The starting design is a 123-residue nanobody that sits against a largely helical face of its target, an HTH cro/C1-type domain-containing protein.

Target sequence: MNHTELKALRRFFFLDIVDAANLIAGVSARTWQRYEKGTVTIHKDVVEKINKLKQERKEILKKLSAGEVVNINVTAERNEQELTKILISSVSAELIAKS

Starting nanobody: QVQLQESGGGLVQAGGSLRLSCAASGRTSNIYAMGWFRQAPGKEREFVTAIHWEFGYTNYADSVKGRFTISRDNAKNTAYLQMNSLKPEDTAVYYCAGLEIVGGPERRRHVYWGQGTQVTVSS

CDR2 lies along the target helix around Lys85 and Ser89, while CDR1 and CDR3 reach the stretch from target Leu64 to Val70. CDR3 also joins the framework in covering target Ile96. Numbering is sequential along each chain, with no antibody scheme, and residues belong to the nanobody unless marked as the target's. All structures and binding effects here are computed predictions, not laboratory measurements.

Q: Val111 in CDR3 rests against target Ile96 and Ser99. How would you describe the impact of Val111Trp on binding?

A: Strongly negative, the prediction says. The variant has no reliable pose, so its contacts are unknown. Tryptophan is probably too bulky for the space beside the helix.

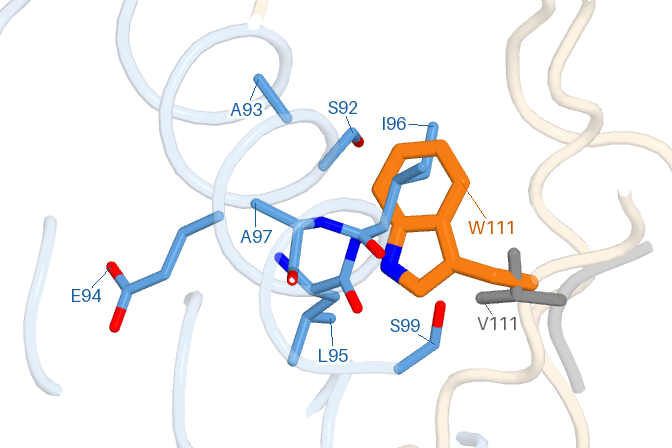
Val111Trp laid onto the earlier pose, with the old side chain gray, the new one orange, and target residues including Ile96 and Ser99 blue. These views use one predicted model apiece and draw its polar contacts as dashes; the text follows the consensus of the predictions, so the two can differ.

Q: Asn59 touches target Phe14 and hydrogen-bonds to target Ser89, while Ala97 grazes target Ile96. Is the Asn59Asp, Ala97Tyr variant a stronger binder?

A: No, it's predicted to be far weaker, with no settled pose. Burying a charge at 59 or crowding in a ring at 97 could each be responsible.

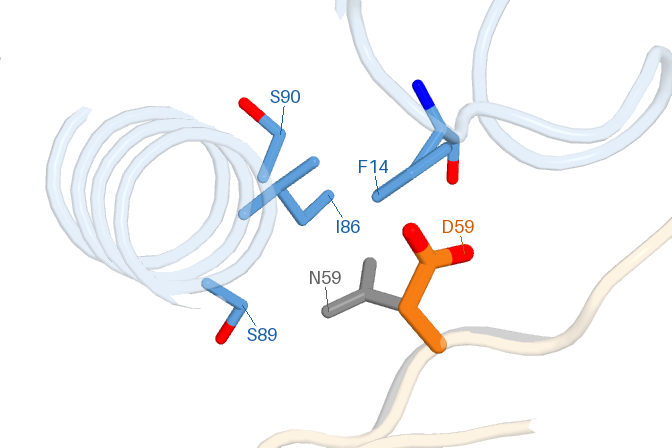
Asn59Asp laid onto the earlier pose, near target Phe14 and Ser89.

Q: Tyr57 in CDR2 lies against target Lys85 and Ile86. How does Tyr57Lys change affinity for the target?

A: Predicted affinity stays about the same, and Tyr57 is kept. Lysine preserves both contacts and adds a salt bridge to target Glu82, which may only make up for the lost ring.

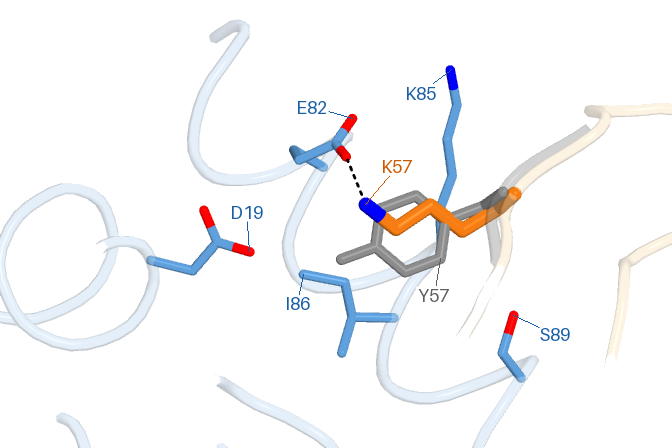
Tyr57Lys beside target Glu82, Lys85 and Ile86.

Q: Arg109 in CDR3 leans on target Ser65 and Leu95 and hydrogen-bonds to that serine's backbone. Does Arg109Asn raise, lower or preserve binding?

A: It lowers predicted binding. Asparagine hydrogen-bonds to the backbone of target Leu64 and Ser65, and Tyr57 gains a bond to target Glu82, but the packing at 109 disappears. A long side chain seems to matter more here than extra hydrogen bonds.

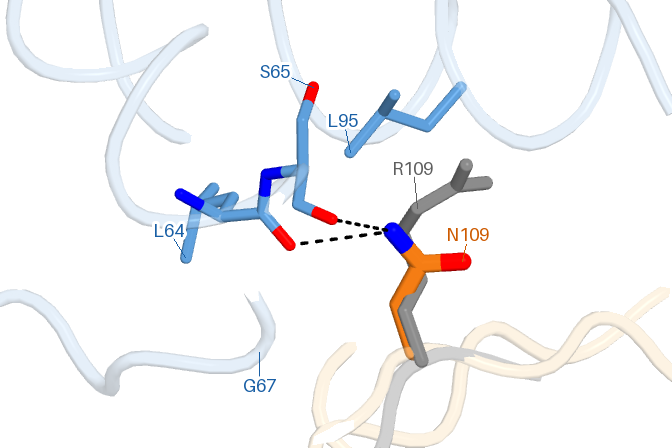
Arg109Asn with target Leu64, Ser65 and Leu95.

Q: Ala33 in CDR1 grazes target Ser92, Phe55 contacts target Ile72 and Lys85, and Val102 brushes target Gly67. Is the Ala33Phe, Phe55Asp, Val102Ile variant a downgrade from the running best?

A: No, it's a predicted upgrade and becomes the running best. Phe33 covers target Ser89, Ser92 and Ile96, while Asp55 and Ile102 make only glancing contact. Phe37 also gains target Ala93, and Tyr57 engages target Glu82. Filling space over the helix with Phe33 is a plausible reason, though the mutations aren't tested separately.

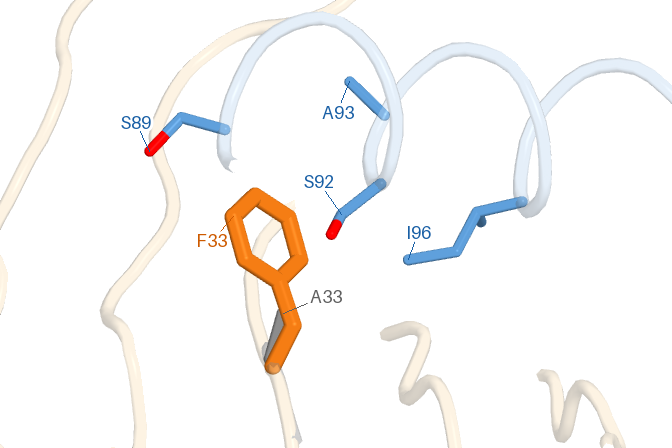
Ala33Phe with target Ser89, Ser92, Ala93 and Ile96.

Q: Asn59 now rests on target Phe14 and Ser89, and Leu99 in CDR3 on target Ser92 and Ile96. How would you describe the impact of Asn59Tyr with Leu99Arg?

A: Most likely very negative for binding, as the modelled complex has no dependable pose. Tyrosine may crowd the helix, and arginine would bring charge to a hydrophobic patch.

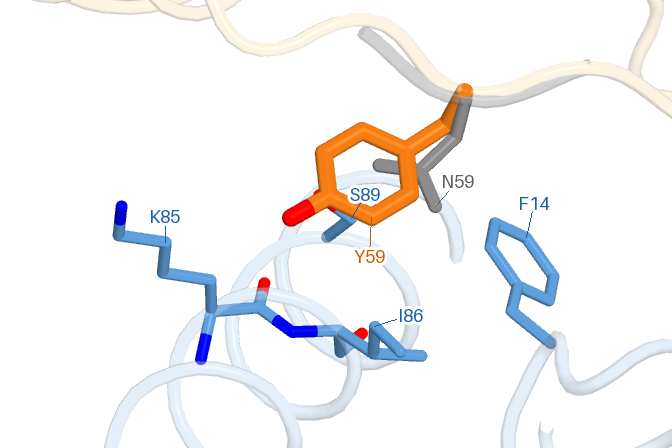
Asn59Tyr laid onto the earlier pose, near target Phe14, Ile86 and Ser89.

Q: Tyr57 contacts target Glu82, Lys85 and Ile86, hydrogen-bonding to the glutamate. Is the Tyr57Arg variant a stronger binder?

A: No, it's expected to bind about as well, so tyrosine stays. Arginine forms a salt bridge with target Glu82 and keeps the other two contacts, but losses elsewhere include Tyr32's bond to target Val70. As with lysine, exchanging the ring for a charge looks like an even trade.

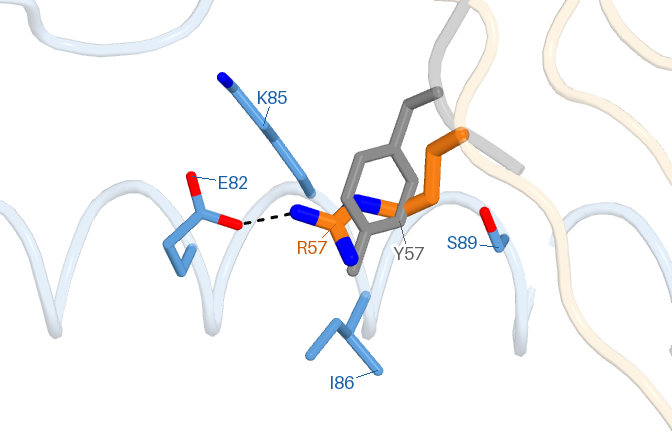
Tyr57Arg beside target Glu82, Lys85 and Ile86.

Q: Gly103 in CDR3 shares a backbone-to-backbone hydrogen bond with target Gly67. How does Gly103Glu change affinity?

A: It raises predicted affinity and joins the running best. Glutamate lies against target Val69 and hydrogen-bonds to its backbone. Tyr32 now touches that valine too, and Asp55 forms a salt bridge with target Lys85. A side chain here probably gives a better grip on the target loop.

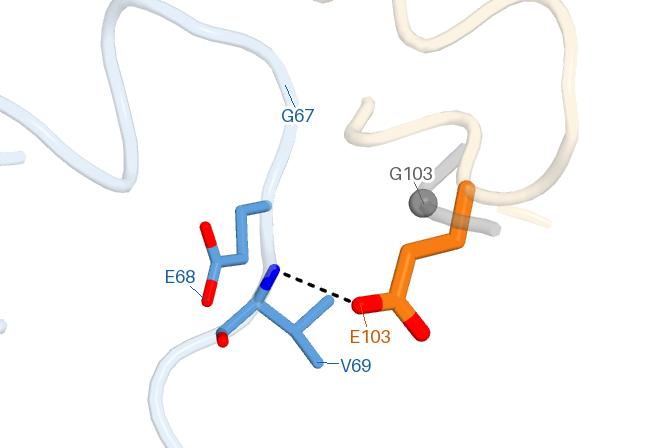
Gly103Glu along target Gly67, Glu68 and Val69.

Q: Leu99 sits on target Ser92 and Ile96, while Arg108 skims target Gly67. Does Leu99Ile with Arg108Ser raise, lower or preserve binding?

A: It lowers computed binding. Both positions keep their contacts, but Ile101 loses target Glu68, and Arg109's backbone bond moves from target Ser65 to Leu64. A small shift in CDR3 may be the cause.

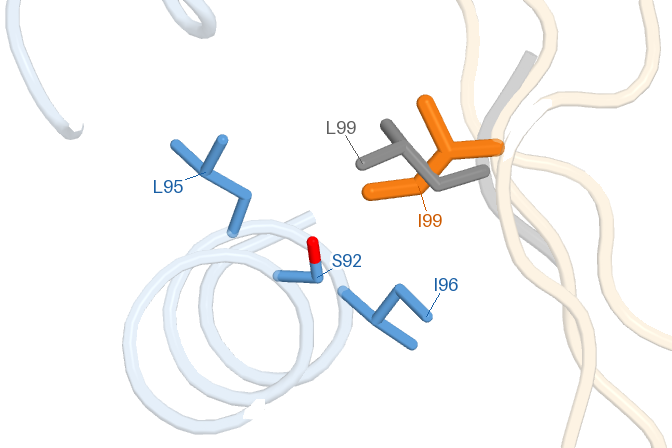
Leu99Ile with target Ser92, Leu95 and Ile96.

Q: Tyr32 touches target Leu64, Val69 and Ile88 and bonds to the backbone of target Val70. Phe33 covers target Ser89, Ser92 and Ile96, and Glu103 holds target Val69. Should the Tyr32Leu, Phe33Ala, Glu103Gly variant be considered a downgrade?

A: Yes, a steep predicted downgrade, with no trustworthy pose. Trimming contacts to both helix and loop probably removes too much support at once.

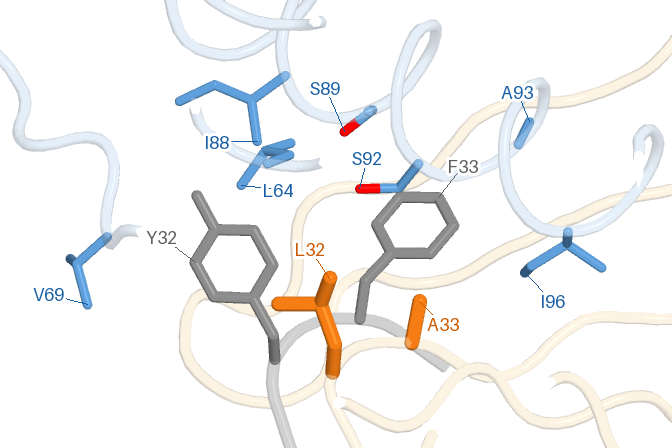
Tyr32Leu and Phe33Ala with target Leu64, Val69, Ile88, Ser92 and Ile96.

Q: His52 touches target Lys85 and Ile88 and hydrogen-bonds to target Ser89. Tyr57 engages target Glu82, Lys85 and Ile86, and Ile101 meets target Leu64 and Gly67 through Val69. What is the impact of His52Trp, Tyr57Gln and Ile101Leu together?

A: Strongly negative for predicted binding. Trp52 reaches target Ile72 but gives up the serine bond, Gln57 keeps only target Lys85, and Leu101 loses target Leu64 and Glu68. Glu103's backbone bond goes too. The fit seems to loosen in several places, so no single mutation can be blamed.

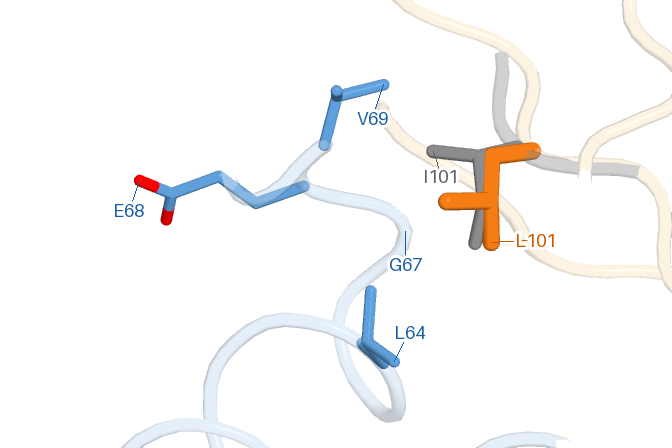
Ile101Leu with target Leu64, Gly67, Glu68 and Val69.

Q: Phe33 lies over target Ser89, Ser92 and Ile96, and Arg109 spans target Ser65 and Leu95. Is the Phe33Ala, Arg109Tyr variant a stronger binder?

A: No, it's modelled as much weaker. Ala33 makes no lasting contact, while Tyr109 keeps the packing without the backbone bond. In CDR2, the polar links to target Glu82 and Lys85 also break. The gap left at 33 is a likely contributor, though tyrosine may share the blame.

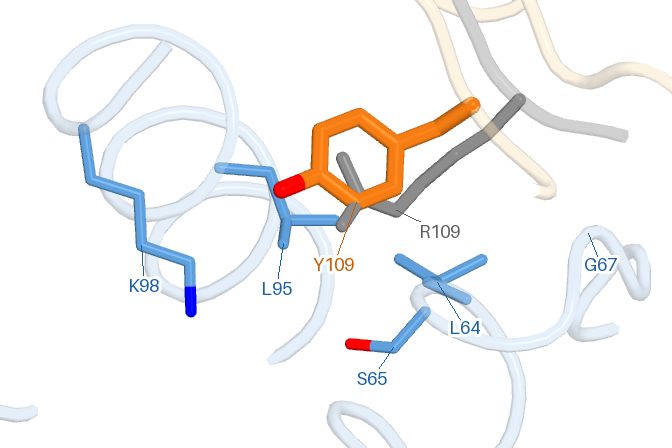
Arg109Tyr near target Ser65, Leu95 and Lys98.

Q: Glu103 holds target Val69, Arg107 touches target Gly67 and forms a salt bridge with target Glu68, and Val111 meets target Ile96 and Ser99. How do Glu103Gly, Arg107Lys and Val111Ile change affinity?

A: They are expected to lower it. Gly103 returns to its bond with target Gly67, Lys107 loses the salt bridge, and Ile111 adds target Leu95. Undoing the earlier gain at 103 could explain the drop, leaving the other two effects uncertain.

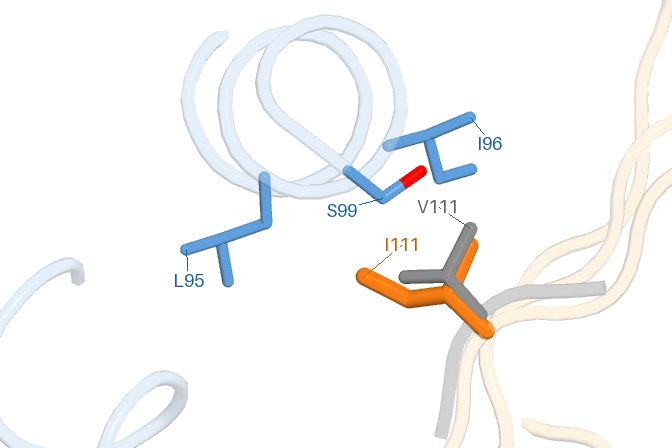
Val111Ile with target Leu95, Ile96 and Ser99.

Q: Asn59 touches and hydrogen-bonds to target Ser89, and Val111 sits against target Ile96 and Ser99. Does Asn59Trp with Val111Gln raise, lower or preserve binding?

A: It sharply lowers predicted binding, and no convincing pose emerges. Tryptophan may not fit at 59, and polar glutamine may be a poor partner for target Ile96.

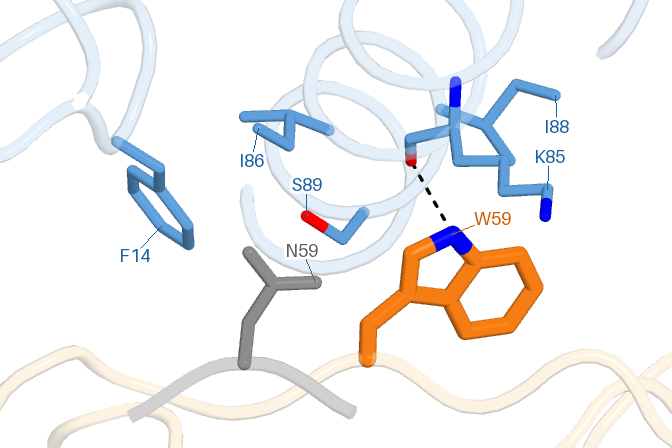
Asn59Trp near target Phe14, Ile86 and Ser89.

Q: Phe33 contacts target Ser89, Ser92 and Ile96, and Glu103 grips target Val69. Is the double reversion, Phe33Ala with Glu103Gly, a downgrade from the running best?

A: Yes, a large one in the prediction. Both small residues only brush the target, and Tyr32 loses target Val69. The fall is larger than the gain from Gly103Glu alone, which suggests that the ring at 33 matters too.

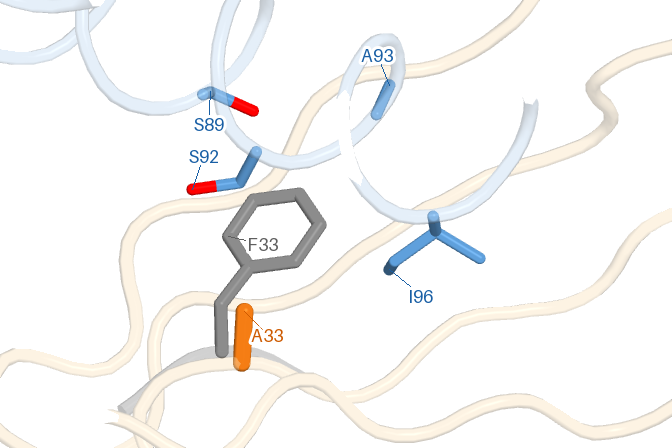
Phe33Ala with target Ser89, Ser92, Ala93 and Ile96.

Q: Glu54 in CDR2 has no consistent target contact, while Arg109 rests on target Ser65 and Leu95 and bonds to that serine's backbone. How would you describe the impact of Glu54Ser with Arg109Lys?

A: Positive for predicted binding, making this the running best. Ser54 also lacks a steady contact, and Lys109 keeps the packing without the hydrogen bond. That bond appears dispensable, but the contacts don't explain the gain.

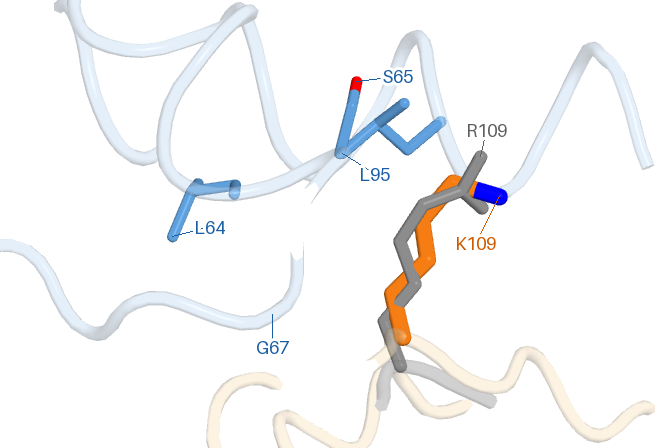
Arg109Lys with target Leu64, Ser65 and Leu95.

That variant is the overall best. It carries Ala33Phe, Glu54Ser, Phe55Asp, Val102Ile, Gly103Glu and Arg109Lys, has a confidently modelled interface, and is predicted to bind far better than the start.

Final nanobody: QVQLQESGGGLVQAGGSLRLSCAASGRTSNIYFMGWFRQAPGKEREFVTAIHWSDGYTNYADSVKGRFTISRDNAKNTAYLQMNSLKPEDTAVYYCAGLEIIEGPERRKHVYWGQGTQVTVSS

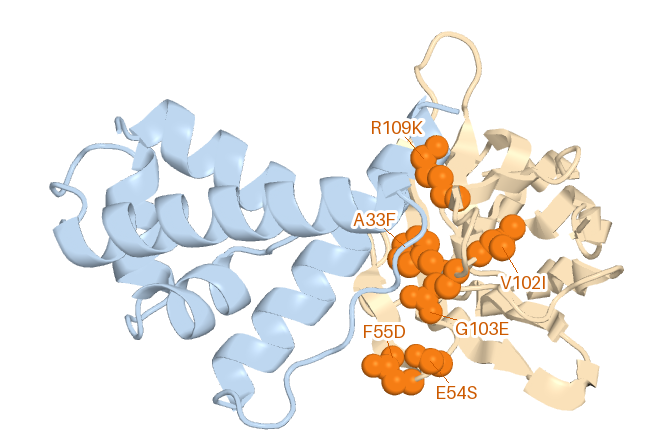
The final complex, with the target pale blue, the nanobody pale orange, and side chains that differ from the start as orange spheres.

For this target, the predictions favor a close-fitting hydrophobic cover over the helix from target Ser89 to Ile96. Phe33 and Leu99 supply it together with Val111 and the framework's Phe37, Phe47 and Trp113. Every variant that returns 33 to alanine fares far worse, although each carries other mutations too.

Along target Leu64 to Val70, the predictions favor keeping Tyr32 and Ile101 and placing glutamate at 103, the only mutation to bring a gain when tested alone. Position 109 seems to want a long side chain, such as lysine or arginine, that reaches target Leu95. In CDR2, His52 and Asn59 offer hydrogen bonds to target Ser89, Asp55 pairs with target Lys85, and position 57 accepts tyrosine, lysine or arginine beside target Glu82.

The predictions disfavor tryptophan at 111 and asparagine at 109. Replacing Asn59 or Leu99 also looks risky, though that evidence comes only from combined mutations. Overall, they favor adding polar contacts where the existing packing is preserved.